Side-chain changes in a minibinder against a PadR family regulator

The target is a PadR family transcriptional regulator from the Terrabacteria group, and the sequence used may cover just one domain of it.

Target sequence: MDEFLMENRSTQLLKGTLEMCLLALLREQPCYGYEIVQHLARYGLDLVSEGSIYPLLSRMLTRGYIEGYLVSSTEGPSRKYYRLRSEGAKQLEQWQTEWETFAGAVERILKGEGSHVNGRSTHPTTDC

The binder is a helical minibinder of 68 residues.

Starting sequence: MSNLSDEEKMLLAARRFMRENGVTTEEHDVFSLFFDTYTRAMLEGKSPEESYRAASREAGREAARVRA

Modelled complex:
């Protein structure tokens, strides 16, 4: 059953944005894998499992978007941290621009009712 | 060629490893070591099965060490 957690509506929405979110977290600071899961959960994306993160990290390593390095740990073996590379930062900027355009369009449809009165609201209007 | 992506194959390999060794995602360092080793092997051009065997050996040894 848990192999289908990735196929519900929430998982489908996450598939289109999750790599972007991972790169954005690594732009803030280097992280190891479980730490990334913790950060996503704090932002409210707690459907993301550790098993879902590592295949994406592997792909981003292969694409050259990130790099890994080992850091000593007092609680076990050395941990592999990931950090953003310049190619990854460029990719993040492109994905973020695409997302902002897409999300903006969706938001206007959901709230604008086609009138396009500043797109903010069919509810109480806020002056600009 | 299977219909599974490399990422889906990796996820299934990790589930196989966890099932065969009694490892859960709560053993974060063991789990991370499996993926790190698998990814490194794939980057070196090894097959998915070769990558699984390398990752399972490394992470399996770590799991045994932690229990000791």
């Amino acid at each position: 059953m848990d192999e289908f957690l990735m196929e519900n509506r929430s998982t489908q929405l996450l598939k289109g944005t999750l790599e972007m979110c991972l790169l954005a977290l690594l732009r803030e600071q280097p992280c190891y894998g479980y730490e990334i899961v913790q950060h996503l959960a704090r932002y409210g994306l707690d459907l993301v499992s550790e098993g879902s993160i590592y295949p994406l990290l592997s792909r981003m390593l292969t694409r050259g978007y990130i790099e890994g390095y080992l850091v000593s740990s007092t609680e076990g073996p050395s941990r592999k941290y990931y950090r953003l590379r310049s190619e990854g930062a460029k990719q993040l900027e492109q994905w973020q621009t695409e997302w902002e355009t897409f999300a903006g369009a969706v938001e206007r449809i959901l709230k604008g009712e086609g009138s396009h009165v500043n797109g903010r609201s069919t509810h109480p209007t806020t002056d600009c | 060629m299977s219909n599974l992506s490399d990422e889906e194959k990796m996820l299934l390999a990790a589930r196989r490893f966890m099932r065969e060794n009694g490892v859960t995602t709560e053993e974060h360092d063991v789990f991370s070591l499996f993926f790190d080793t698998y990814t490194r092997a794939m980057l070196e051009g090894k097959s998915p099965e070769e990558s699984y065997r390398a990752a399972s050996r490394e992470a399996g040894r770590e799991a045994a060490r932690v229990r000791a």

The modelled site on the target includes helical residues (G33, Y34, E50, G51, Y54, P55, S58, R59, L61 and T62), strand residues (R79, K80 and Y82) and loop residues (Y32 and E75 through S78). All structures and outcomes here come from computer prediction, and none from experiment.

Each design makes one change to the running best, which at first is the starting sequence. Changed residues always belong to the binder.

1. S32I replaces a small hydroxyl side chain in helix 2 with a branched hydrocarbon. The starting binder cannot be placed reliably on the target, so the serine's partners are unknown. Is complex formation favoured or disfavoured by S32I? Result: Disfavoured, in the prediction. Placement stays uncertain. Extra bulk or the loss of the hydroxyl may be responsible.

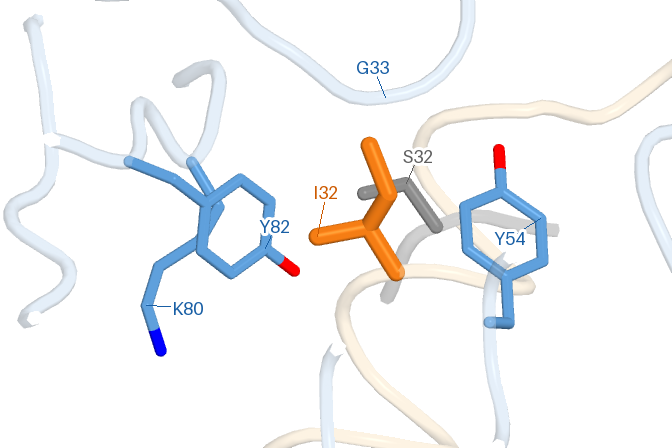
Close-up of S32I, with the old side chain gray, the new one orange and target residues G33, Y54, K80 and Y82 blue. The close-ups each come from a single predicted structure, whose polar contacts are dashed; the text goes by what most predictions agree on, which may be fewer bonds.

2. D36T exchanges a helix 2 aspartate, whose contacts are also unknown, for neutral threonine. What consequence does it have for binding? Result: Predicted binding becomes weaker. No dependable arrangement emerges, so it is only an inference that the carboxylate is useful here.

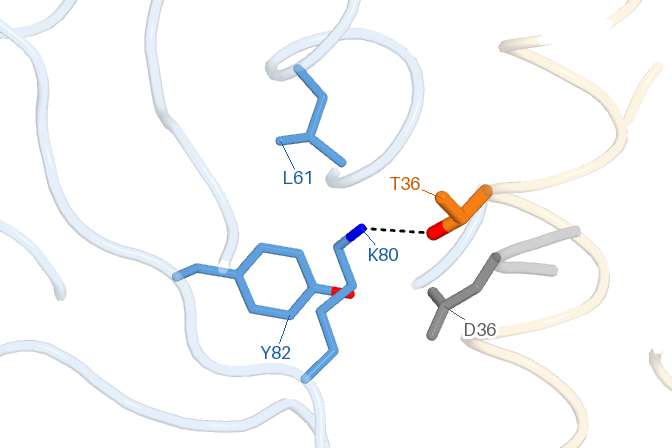
D36T with target residues L61, K80 and Y82.

3. H28W puts a large indole in place of a helix 2 histidine with no established partners. Would the binder hold the target more firmly with it? Result: No, it is expected to hold less firmly. The complex remains unresolved. Tryptophan may be too large, or may fail to reproduce histidine's hydrogen bonding.

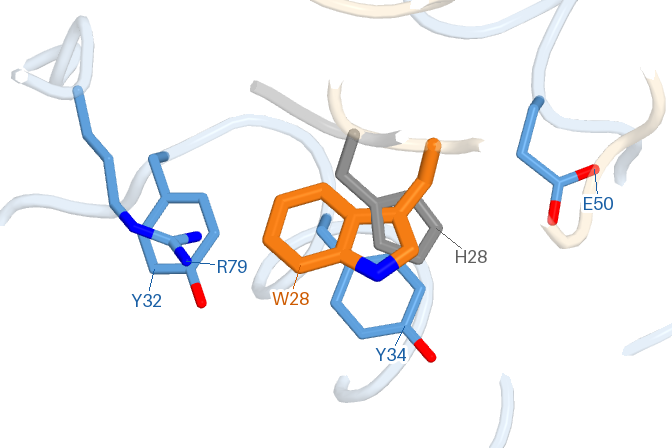
H28W with target residues Y32, Y34, E50 and R79.

4. E49Y trades a helix 3 glutamate, its contacts undetermined, for an aromatic ring. Does this favour or disfavour the complex? Result: Neither; computed formation is about the same. The docking is still uncertain and offers no explanation. The starting sequence remains the running best.

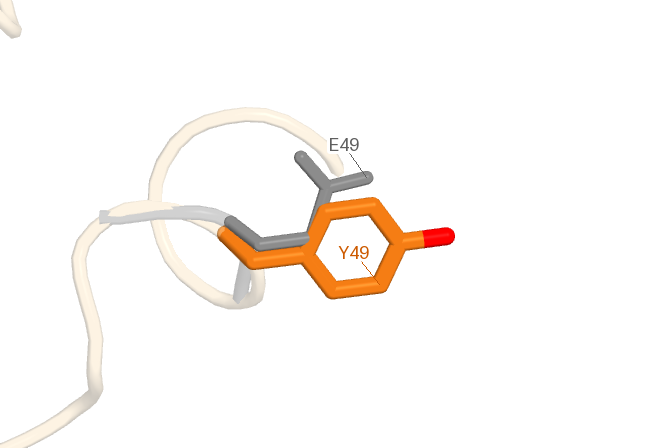
E49Y, with no target residue near enough to be drawn.

5. H28T returns to the helix 2 histidine, still without known partners, and substitutes a smaller polar residue. What does this do to binding? Result: Modelled binding becomes weaker. There is again no trustworthy geometry. Since both a larger and a smaller replacement lose ground, histidine's particular shape and polarity may matter.

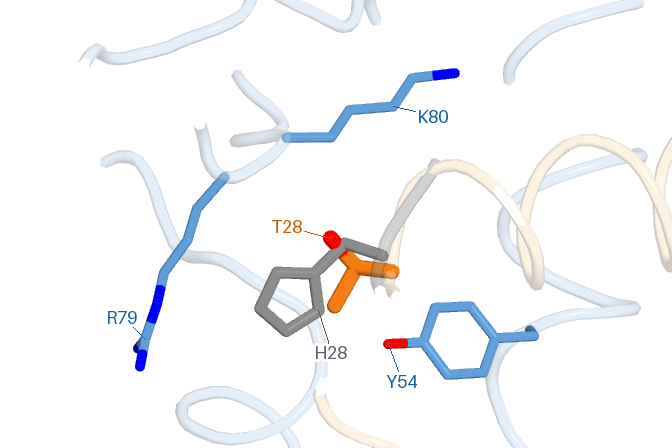
H28T with target residues Y54, R79 and K80, the old binder laid onto the new pose.

6. R15V swaps a long, positive side chain in helix 1, with no contacts yet assigned, for short, nonpolar valine. Would the binder grip more firmly? Result: No, less firmly, by prediction. No reliable contacts explain this, although valine generally suits a helix less well than arginine does.

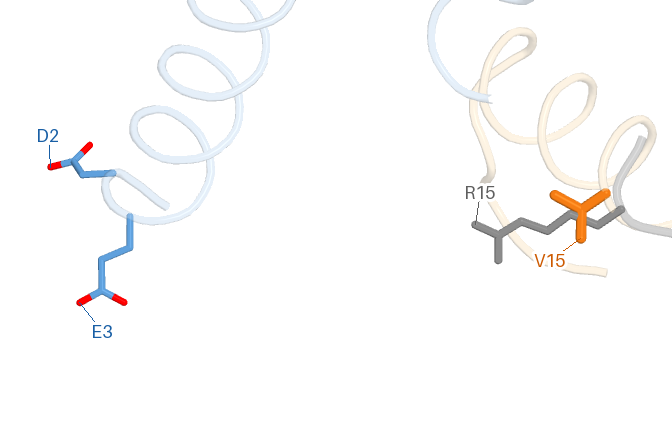
R15V with target residues D2 and E3.

7. E7I removes a negative charge early in helix 1, where the glutamate's partners are uncertain. Is association favoured or disfavoured? Result: Disfavoured, as computed. The binder still finds no clear position. Glutamate often stabilises the beginning of a helix, so the cost could lie within the binder itself.

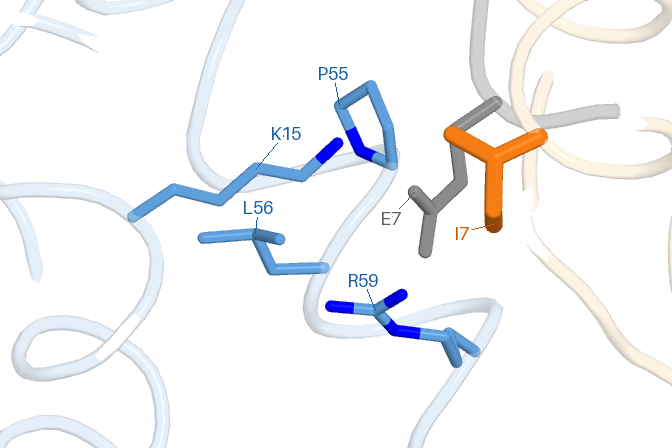
E7I with target residues K15, P55, L56 and R59.

8. F31L replaces a helix 2 phenylalanine, whose contacts cannot be assigned, with smaller leucine. How does binding respond? Result: Predicted binding becomes stronger, and F31L is carried forward in the running best. The binder now takes a well-defined position, yet L31 only grazes target E50. So slight a contact hardly explains the gain; removing the ring may let helix 2 settle against the target.

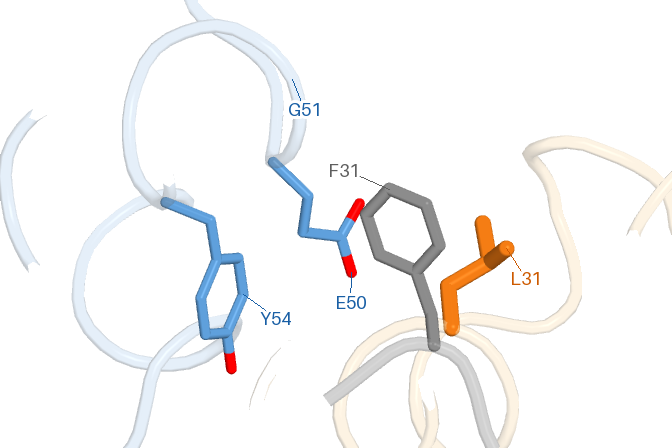
F31L with target residues E50, G51 and Y54.

9. M10N puts a short amide in helix 1, where methionine rests against target Y54 and P55. Would the binder hold on more firmly with asparagine? Result: No, the modelled hold is less firm. The binder's position becomes doubtful again. A flexible, nonpolar methionine probably covers those rings in a way that polar asparagine cannot.

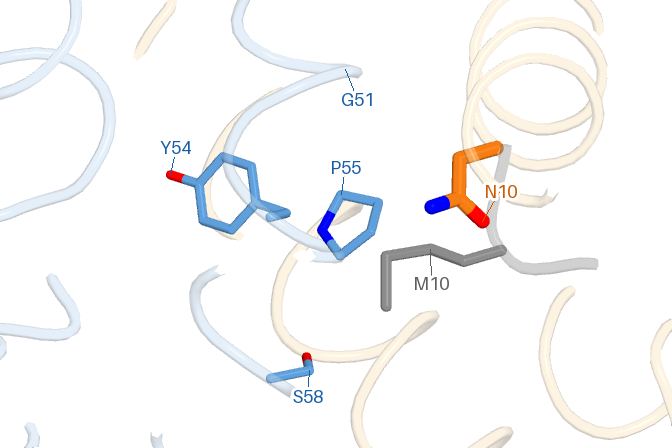
M10N with target residues G51, Y54, P55 and S58.

10. L31I moves the branch point of the helix 2 leucine that brushes target E50. Is complex formation favoured or disfavoured? Result: Neither; the prediction is essentially unchanged, and the running best keeps leucine. Isoleucine makes the same marginal contact, suggesting that either aliphatic shape fits here.

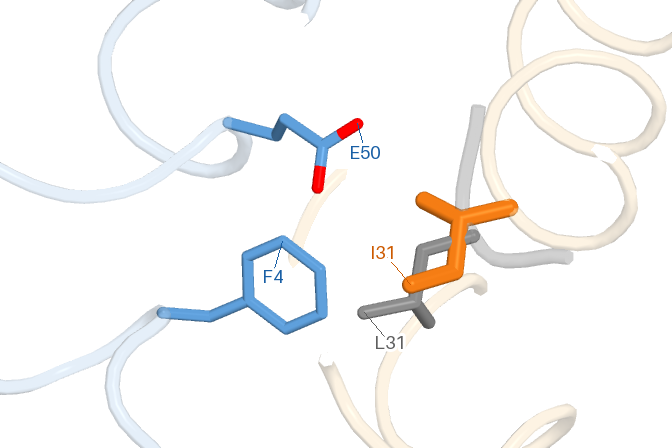
L31I with target residues F4 and E50.

11. D29E lengthens by one methylene a helix 2 aspartate that forms a salt bridge with target R79. What follows for binding? Result: Computed binding becomes stronger, and D29E joins F31L in the running best. E29 keeps the salt bridge, lies against R79, makes a backbone hydrogen bond with it and hydrogen bonds to target Y32. Nearby, binder S32 gives up a hydrogen bond to target Y54 and gains one to the backbone of target Y34. The longer reach probably lets the acid engage Y32 without giving up R79.

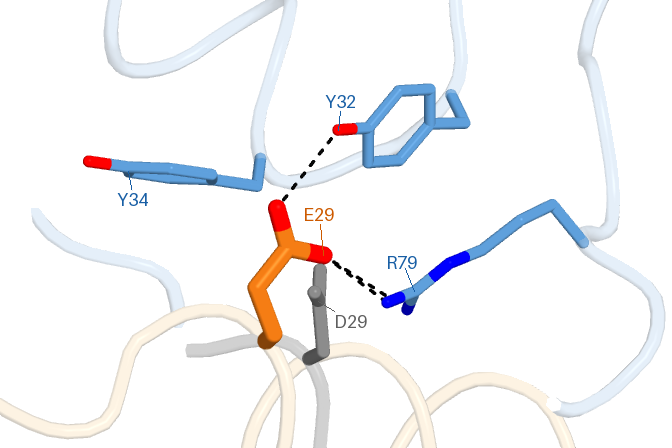
D29E with target residues Y32, Y34 and R79.

12. E29F places a nonpolar ring where that helix 2 glutamate bonds with target Y32 and R79. Would this give a firmer hold? Result: No, the predicted hold is far weaker. The complex loses its defined arrangement. Phenylalanine can neither form the salt bridge nor replace the side-chain hydrogen bond, which likely accounts for the drop.

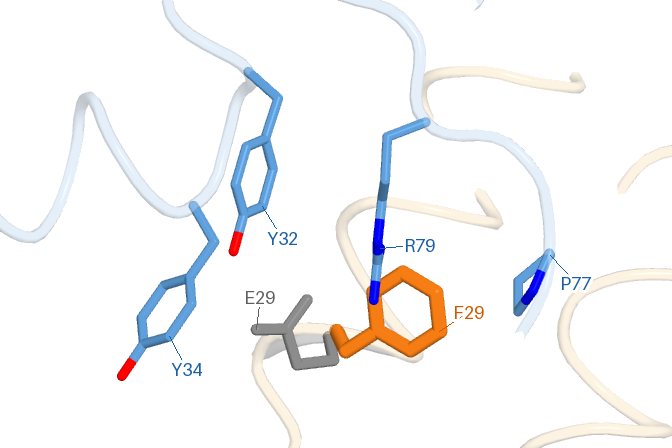
E29F laid onto the earlier design's pose, with target residues Y32, Y34, P77 and R79.

13. D36G removes a helix 2 side chain that hydrogen bonds to target Y54 and Y82 and sits against Y54 and K80. Does glycine favour or disfavour the complex? Result: It strongly disfavours it in the model. The binder can no longer be placed with confidence. Glycine has no side chain for those bonds and may also loosen the helix. Together with D36T, this suggests that the carboxylate suits the tyrosine hydroxyls and the nearby lysine.

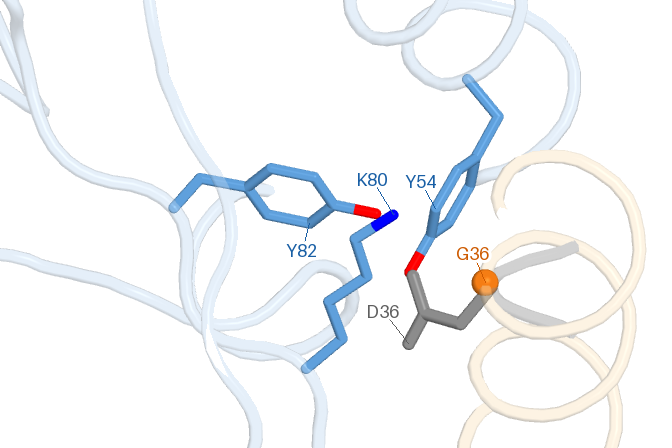
D36G laid onto the earlier design's pose, with target residues Y54, K80 and Y82.

14. H28F keeps a ring in helix 2 but removes its nitrogens. In the running best, the histidine nestles against target Y34 and E50 and hydrogen bonds to E50. What is the consequence for binding? Result: Binding is predicted to become much weaker. No dependable docking remains. Phenylalanine cannot donate that hydrogen bond, and tryptophan and threonine, tried earlier, presumably lack the shape to deliver it in the same way.

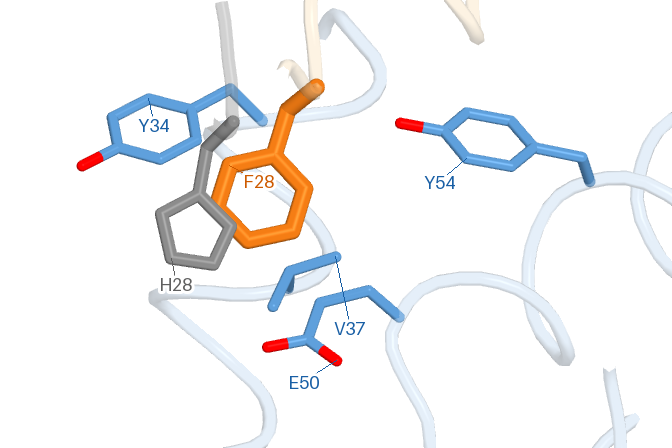
H28F with target residues Y34, V37, E50 and Y54.

15. T39I turns a helix 2 threonine that touches target S58 into a somewhat larger, nonpolar residue. Would the binder hold the target more firmly? Result: Yes, far more firmly, as modelled, and T39I joins F31L and D29E in the running best. I39 stays against S58 and also reaches target Y54. Isoleucine keeps threonine's branching while probably burying more of the tyrosine ring.

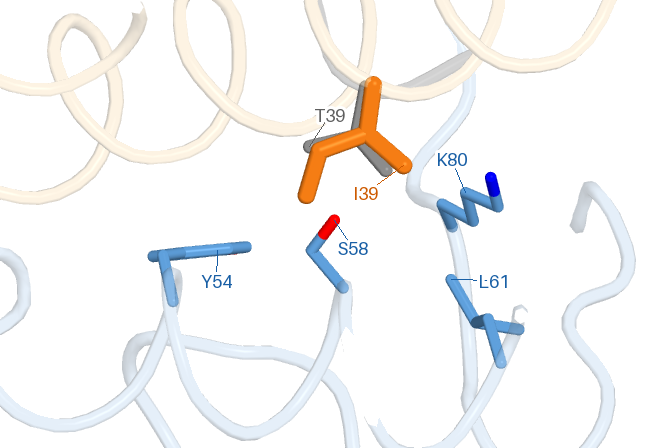
T39I with target residues Y54, S58, L61 and K80.

16. S32L enlarges the helix 2 serine, which now sits against target Y54. Is complex formation favoured or disfavoured by leucine? Result: Heavily disfavoured, in the prediction. The binder's placement becomes unreliable. As with S32I, a bulky hydrocarbon may crowd a closely fitting spot, though the missing hydroxyl could also contribute.

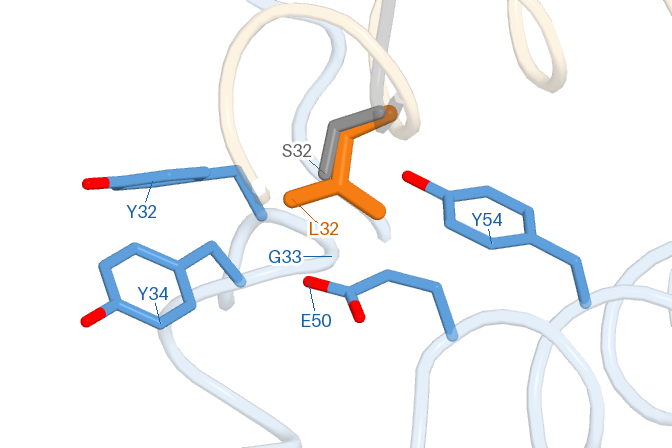
S32L laid onto the earlier design's pose, with target residues Y32, G33, Y34, E50 and Y54.

17. R15V is tried again, now in a running best whose helix 1 arginine makes no lasting contact with the target. What happens to binding? Result: Computed binding becomes weaker. Valine makes no persistent contact either, so the interface does not explain the loss. A less stable helix or the altered charge would fit both tests of this change.

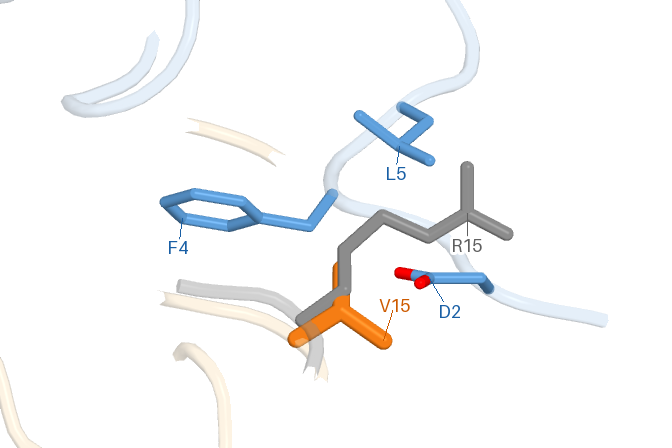
R15V with target residues D2, F4 and L5.

18. L43P introduces proline into helix 2, where leucine leans on target L61. Would the binder hold on more firmly with it? Result: No, it is expected to hold less firmly. P43 has no consistent target partner. The likely costs are the lost nonpolar contact and a disturbed helix, since proline lacks a backbone amide hydrogen.

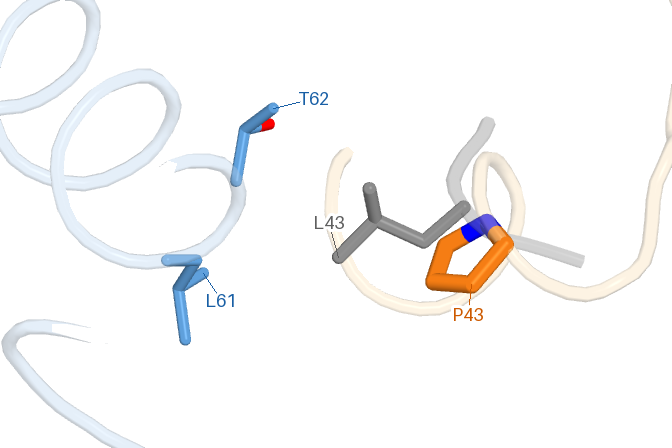
L43P with target residues L61 and T62.

The best overall is design 15, which carries F31L, D29E and T39I. Its predicted binding is far better than that of the start, and its interface is modelled with confidence.

Final sequence: MSNLSDEEKMLLAARRFMRENGVTTEEHEVLSLFFDTYIRAMLEGKSPEESYRAASREAGREAARVRA

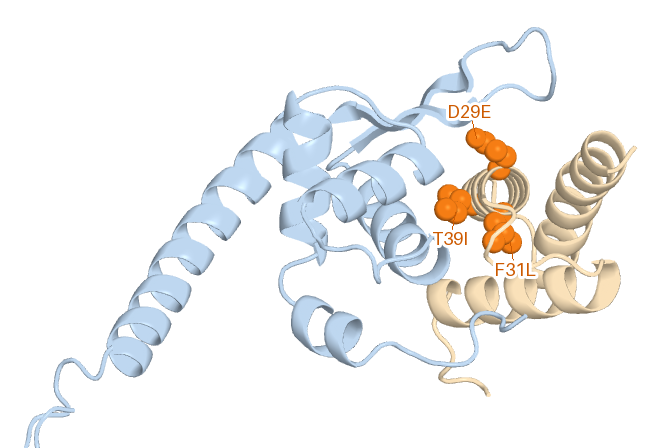
The whole final complex, with the target pale blue, the binder pale orange and the side chains that differ from the start as orange spheres.

The predictions favour a binder that surrounds target Y54 and its neighbours with mostly nonpolar side chains. From helix 1, M10 covers target Y54 and P55. From helix 2, I39 meets target Y54 and S58, and L43 meets target L61. Binder L11 (against target G51 and P55), F35 (against E50 and Y54), and L33 and E62 (both against P77) extend the interface, although no design tests them. Binder E7 also touches target P55, and fares better than isoleucine in the starting sequence.

Alongside that surface, the predictions favour closely matched polar residues on helix 2: histidine at 28 for target Y34 and E50, glutamate at 29 for target Y32 and R79, and aspartate at 36 for target Y54, K80 and Y82. Binder position 32 does best with small serine, and position 31 with leucine or isoleucine in place of phenylalanine.

On the same computed evidence, the things to avoid in the binder are bulky hydrocarbons at 32, loss of the acid at 29 or 36, replacement of H28, a short polar residue at 10, proline at 43 and valine at 15. Added hydrophobic bulk helps at 39, where it reaches target Y54, but is disfavoured where it displaces these polar residues.